# Shaping a minibinder against an SMI1/KNR4 family protein

Target, an SMI1/KNR4 family protein from Gammaproteobacteria (possibly one domain of it): MIPFGLSPEQFRERYRRDLQRAAPGVIQRLRELLRQPLEEGLRDGEIQLFLGEDGRDAAEAWLYLNGASNRVDASDPRLFPGKALDLALGLGHAPDFDEAYFADGFGGVDLLADTLQAWFAECWWKAGGWAWPIPLWLHVHDGFGDGRGIALTERC

Starting design, a 67-residue minibinder: MKEEIIAFIREQAEKNGVSEAFKEEMISNYLFGIAVAKIEDTEELREMTKEVVRELIAEGAAEEAAQ

This is the structural model for those sequences.
């Protein structure tokens, strides 16, 4: 357990340090994703980041694609309108922070959300995501953090 | 880093014969991305970015040749 006593900045840096250990693998997975063809009819997409429950479970990222003729087909590996895809980043569980960090006075959930969001955007850019040809927004689920999206492509 | 990568995009586009439209769109997308991303400029990042550019241009050249 990481005892209470870190500043907000130190708290964020502690989480970022763990995220950075995963970054090479995440970047490689994102490069693989970016090599996949996009089906015709795609209009835009969104990546939602999910924080682990209680800050202990691994964070997740899901890609949602939208377009003219949305469909649901969990067994189809293609990138089609209506696709919902677990990016399967392979993140470990979050650092074992003291519960005091998640009290309203400290705001740990929002700090983790902001840190995760900024870190993922960096990985996306490093993987070459800037060249992706459709609008793509990055959000943390339920508006955690500052609640703002990050535009991952110029098309946004 | 920005000037170096733009020059590399132009060099690779010429060598591989991609269209002017493809090249200009890639440069525009790159400039947008670098303006949004606040990433520390390192030699490692520059080399990683060049590898990405090579791959994207090779794919674009193959797609345009198939048309």
């Amino acid at each position: 357990m990481i005892p209470f006593g870190l500043s907000p900045e130190q708290f964020r840096e502690r989480y970022r340090r763990d995220l950075q250990r995963a970054a090479p693998g995440v970047i490689q997975r994102l490069r693989e994703l970016l090599r996949q063809p996009l089906e015709e009819g795609l209009r835009d997409g969104e990546i939602q980041l999910f924080l682990g429950e209680d800050g202990r479970d691994a964070a997740e990222a899901w890609l949602y694609l939208n377009g003219a003729s949305n469909r649901v087909d969990a067994s189809d590996p293609r990138l089609f309108p209506g696709k919902a895809l677990d990016l399967a980043l392979g993140l470990g569980h979050a650092p074992d922070f003291d519960e005091a960090y998640f009290a309203d006075g400290f705001g740990g959930v929002d700090l983790l959300a902001d840190t995760l969001q900024a870190w993922f955007a960096e990985c996306w850019w490093k993987a070459g995501g800037w060249a992706w040809p459709i609008p793509l927004w990055l959000h943390v689920h339920d508006g955690f953090g500052d609640g703002r999206g990050i535009a991952l492509t110029e098309r946004c | 880093m920005k000037e170096e990568i733009i020059a590399f995009i132009r060099e690779q586009a010429e060598k591989n014969g991609v269209s002017e439209a493809f090249k200009e769109e890639m440069i525009s997308n790159y400039l947008f991305g670098i303006a949004v991303a606040k990433i520390e400029d390192t030699e490692e990042l520059r080399e990683m970015t060049k590898e990405v550019v090579r791959e994207l241009i090779a794919e674009g050249a193959a797609e345009e040749a198939a048309q």

The site centered on a helical stretch of the target bearing W125, K126 and W130, which the binder met mainly with its second and third helices. Helix 2 also reached a target loop containing T153, E154 and R155, while helix 3 faced the target's R31 and R35.

All structures and binding effects described here came from computer modelling, not from experiment. Each trial made one swap in the binder and was compared with the baseline, the best design up to that point.

## The surface around W125 and K126

Trial 1 made the swap M48E, and predicted affinity was essentially unchanged. The methionine, in helix 3, had rested against the target's K126. A glutamate could in principle have paired with that lysine, but it formed no lasting contact, and the binder's V52 also lost touch with the target's G128. The methionine's contact apparently contributed little. The starting design remained the baseline.

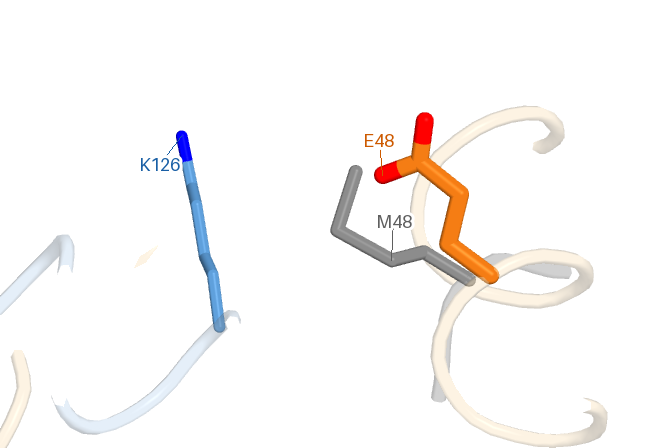
M48E beside K126, with the old side chain in gray, the new one in orange and the target's residues in blue. The close-ups each come from a single predicted structure, whose polar contacts are dashed; some don't hold up in repeat predictions, and the text doesn't count them.

In trial 2, Y30R sent computed binding sharply down. The tyrosine had projected from helix 2 against the target's W125 and W130, and with arginine in its place the model could not position the binder reliably. The likely cause was the exchange of a broad aromatic ring for a flexible, charged chain on a largely nonpolar surface.

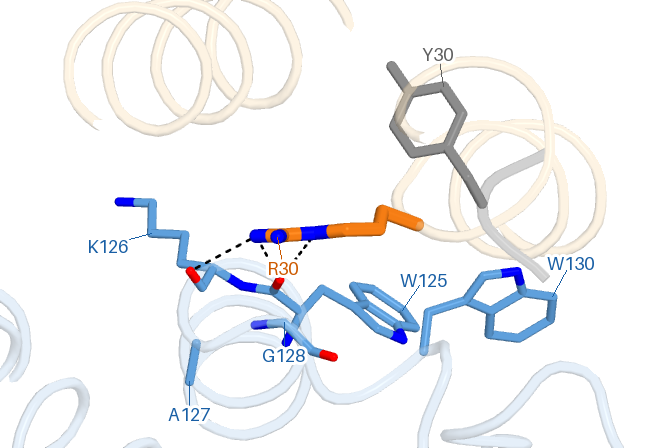
Y30R among the target's W125, K126, A127, G128 and W130.

With I39Y, in trial 3, the design ranked worse. The isoleucine sat in the loop after helix 2 and touched the target's E122, W125 and K126. The variant's binding mode was uncertain, so its contacts offered no explanation, though a long, rigid ring may have fitted poorly where a compact aliphatic group had lain.

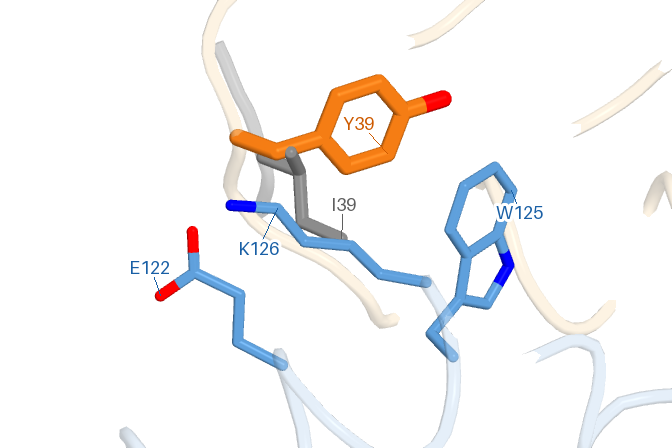
I39Y with the target's E122, W125 and K126.

Trial 4 tested M1I, and predicted affinity fell. The methionine at the binder's N terminus had reached the target's W125, whereas isoleucine made no consistent contact. Both are hydrophobic, which suggested that the length and flexibility of methionine mattered here.

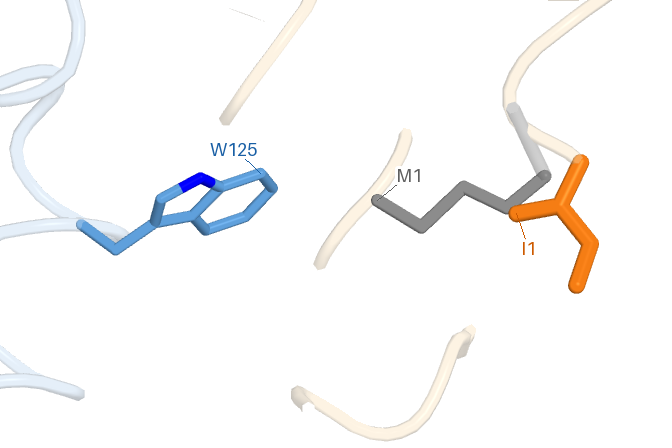
M1I near the target's W125.

G33F, in trial 5, left the design far less likely to bind, by the model. The glycine in helix 2 had come close enough to the target's W125 for a backbone hydrogen bond, and the variant had no dependable docked arrangement. Glycine lets a helix approach a surface very closely, and a phenyl ring probably had no room in that gap.

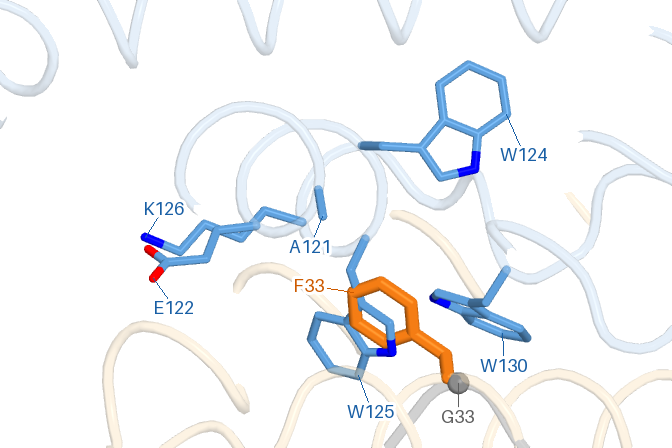
G33F laid onto the earlier design's pose, with target residues including E122, W125 and W130.

## Helix 3 and the neighboring tryptophan face

The predicted effect of E55A, in trial 6, was negative. The glutamate in helix 3 had formed salt bridges with the target's R31 and R35, while alanine, short and uncharged, no longer engaged the target. This positively charged patch appeared to favor an acidic partner.

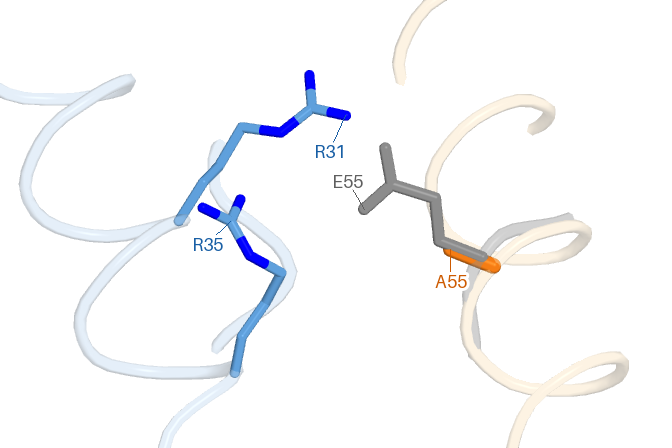
E55A opposite the target's R31 and R35.

Trial 7 introduced I34Y, and the design ranked far worse. The isoleucine in helix 2 had leaned against the target's W125; with tyrosine, the model found no convincing placement. Although aromatic rings often pair well, this one may have been too bulky or too polar for the space. The baseline was still the starting design.

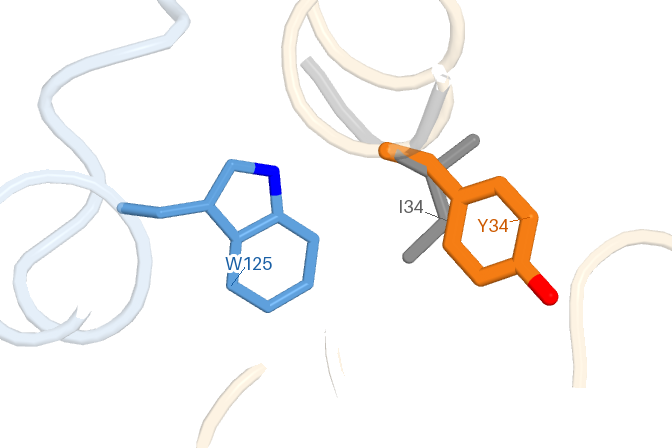
I34Y laid onto the earlier design's pose beside the target's W125.

In trial 8, V52I raised predicted affinity. The valine in helix 3 had touched only the target's G128. Isoleucine kept that contact and extended to R31 and A127, and elsewhere the binder's F32 gained a contact with the target's A151. One extra carbon plausibly filled spare room over the small alanine and glycine while preserving the side chain's branched, nonpolar character. V52I became part of the baseline.

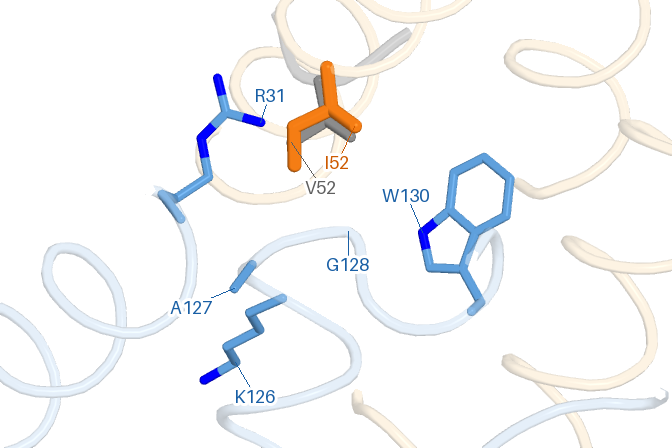
V52I with target residues including R31, A127 and G128.

## Helix 2, from the R155 loop to W130

Trial 9 tried E25N, which ranked about level with the baseline and was not kept. The glutamate in helix 2 had formed a salt bridge with the target's R155, and the shorter, neutral asparagine merely grazed that residue. The ion pair seemed to be worth little, perhaps because water competes well for charges at the edge of an interface.

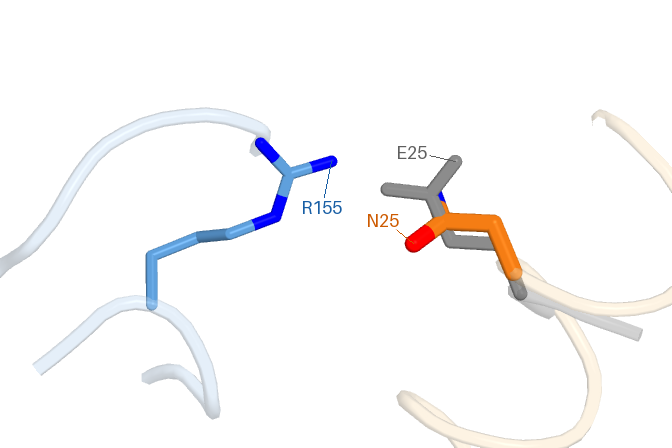
E25N next to the target's R155.

Computed binding went down steeply with Y30N in trial 10. The tyrosine's contacts with the target's W125 and W130 gave way to an ill-defined complex. Asparagine is neutral, so charge alone could not account for the trouble at this position. A small polar amide presumably could not cover the tryptophans as a ring did.

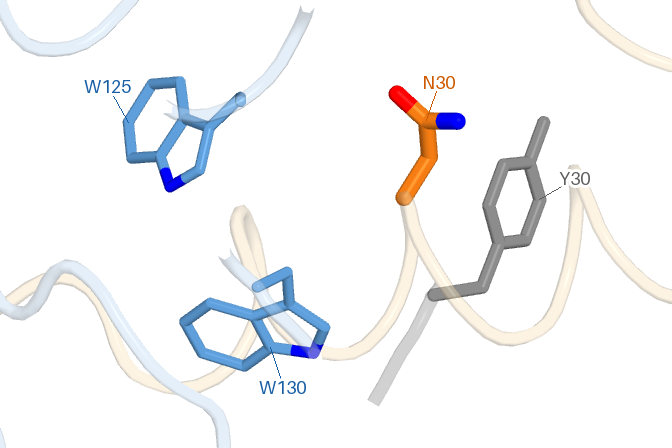
Y30N with the target's W125 and W130.

Y30K followed in trial 11, and its predicted effect was strongly negative. Once again the model could not settle on a binding mode without the tyrosine against W125 and W130. Lysine and arginine can both interact favorably with tryptophan rings, yet neither served here. The loss of a flat, hydrophobic surface was the simplest explanation common to all three replacements.

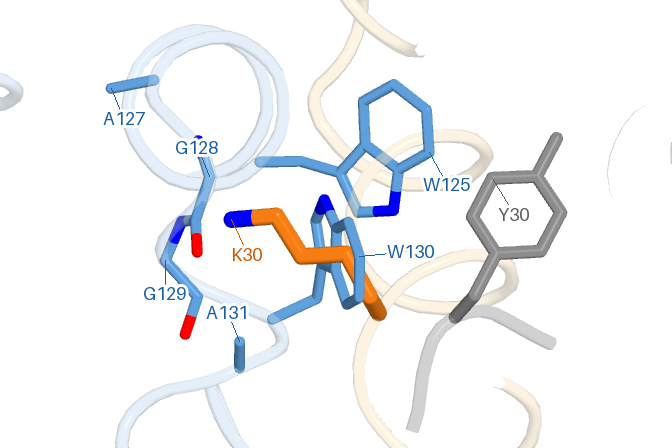
Y30K laid onto the earlier design's pose, with target residues including W125, G128 and W130.

## The polar contacts flanking the tryptophans

In trial 12, E55W lowered predicted affinity. The tryptophan lay against the target's L34 and R35 but gave up the glutamate's salt bridges to R31 and R35. Elsewhere, the binder's L56 gained the target's A131, and M48 lost K126. Since a small and a large neutral residue had both ranked below glutamate, the negative charge was probably what counted, and added surface did not replace it.

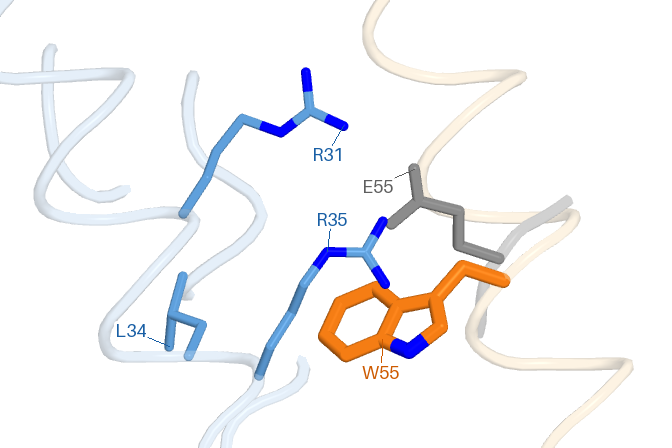
E55W with the target's R31, L34 and R35.

N29T, in trial 13, made the design less likely to bind, by the model. The asparagine in helix 2 had both touched the target's W130 and made a backbone hydrogen bond with E154. Threonine kept only the W130 contact, and the binder's F32 and M48 lost their contacts with A151 and K126, respectively. The shorter, branched side chain may have disturbed how the helix sat against the target loop.

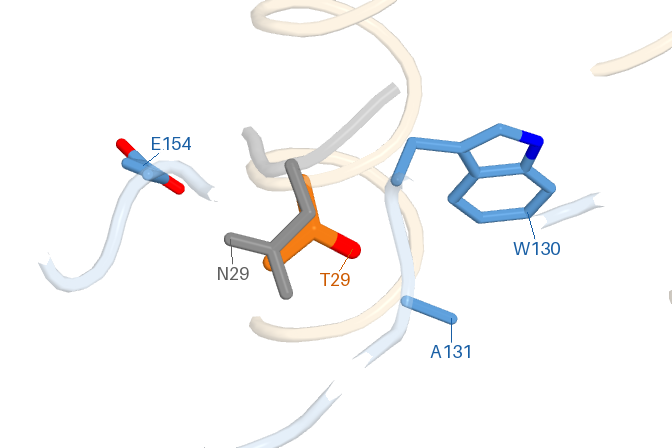
N29T with the target's W130, A131 and E154.

Trial 14 made the swap N29G, and predicted affinity dropped a long way. Where asparagine had linked W130 and E154, glycine offered no side chain, and the binder's placement became unreliable. Glycine also tends to destabilize helices. Together with the threonine result, this suggested that both the packing and the hydrogen bond at position 29 were useful. The baseline still carried V52I alone.

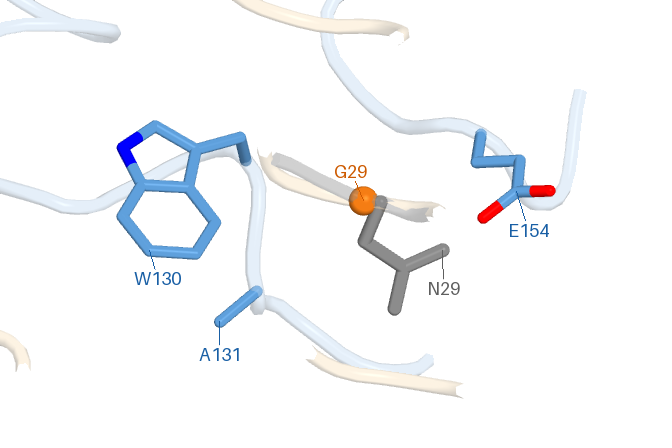
N29G with the target's W130, A131 and E154.

## The hydrophobic contacts over W125

With L45V, in trial 15, computed binding went up. The leucine in helix 3 had pressed against the target's W125 and K126, while the smaller valine only brushed them. The backbone hydrogen bond between the binder's G33 and W125 also disappeared. These losses did not explain the gain, although the smaller side chain may have relieved some crowding. L45V joined V52I in the baseline.

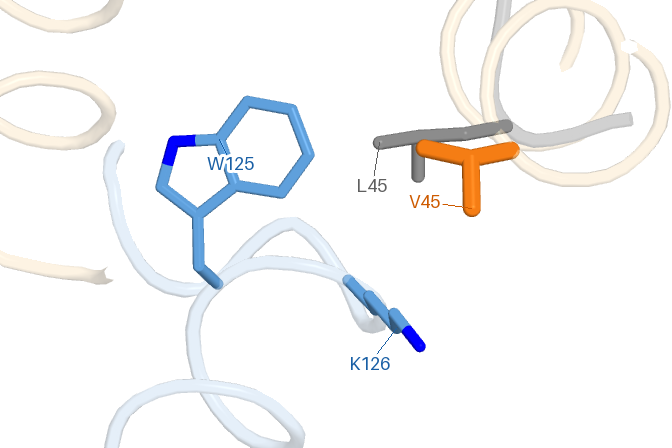
L45V beside the target's W125 and K126.

Trial 16 tested Y30F, and the design ranked better. Phenylalanine touched the target's W125 and W130 just as tyrosine had, so the contacts alone did not show why. The swap kept the ring that arginine, asparagine and lysine had lacked and removed only a hydroxyl, which may have been costly to bury without a good hydrogen-bond partner. Y30F was carried forward.

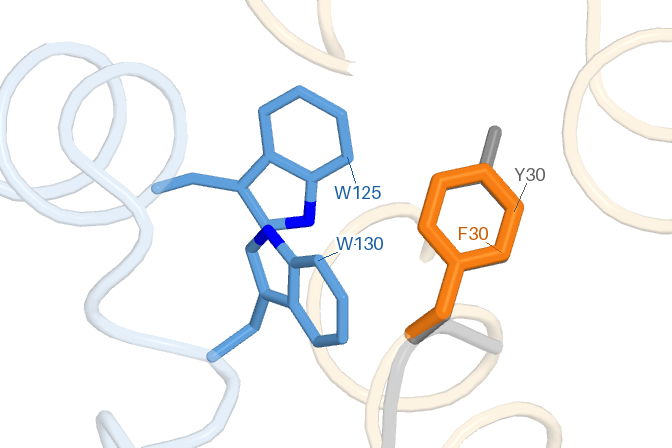
Y30F against the target's W125 and W130.

## The resulting interface

The best design overall carried Y30F+L45V+V52I. It ranked far better than the starting design, and its interface was predicted with confidence.

Final design: MKEEIIAFIREQAEKNGVSEAFKEEMISNFLFGIAVAKIEDTEEVREMTKEIVRELIAEGAAEEAAQ

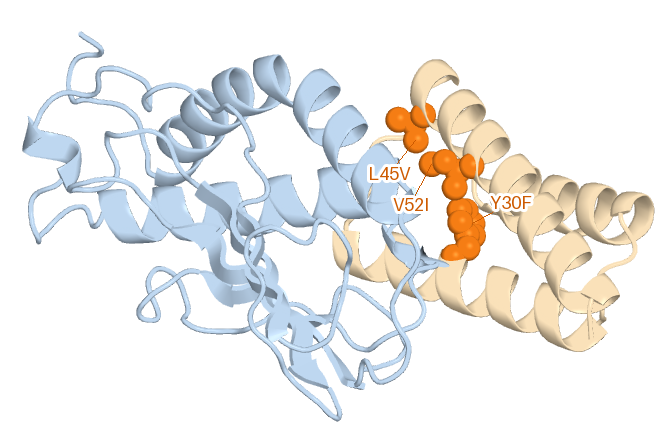
The whole final complex, with the target in pale blue, the binder in pale orange and the side chains that differ from the start as orange spheres.

## What the predictions favored

The predictions favored a closely fitted nonpolar surface over the target's W125 and W130. Binder position 30 touched both and called for an aromatic ring, with phenylalanine preferred to tyrosine. I34, A37 and I39 covered W125, while M26, V53 and L56 met W130. Size mattered in both directions: isoleucine ranked above valine at position 52, over the target's A127 and G128, but valine ranked above leucine at position 45.

Around this center, the model favored asparagine at position 29, linking the target's W130 and E154, and glutamate at position 55, facing R31 and R35. Binder positions 25 and 48 each tolerated the one swap tried. Methionine was preferred to isoleucine at position 1, although its contact with W125 was absent from the final model.

The changes to avoid, by these predictions, were polar or charged replacements for the ring at position 30, bulky aromatics at positions 33, 34 and 39, shorter residues at position 29, and loss of the negative charge at position 55.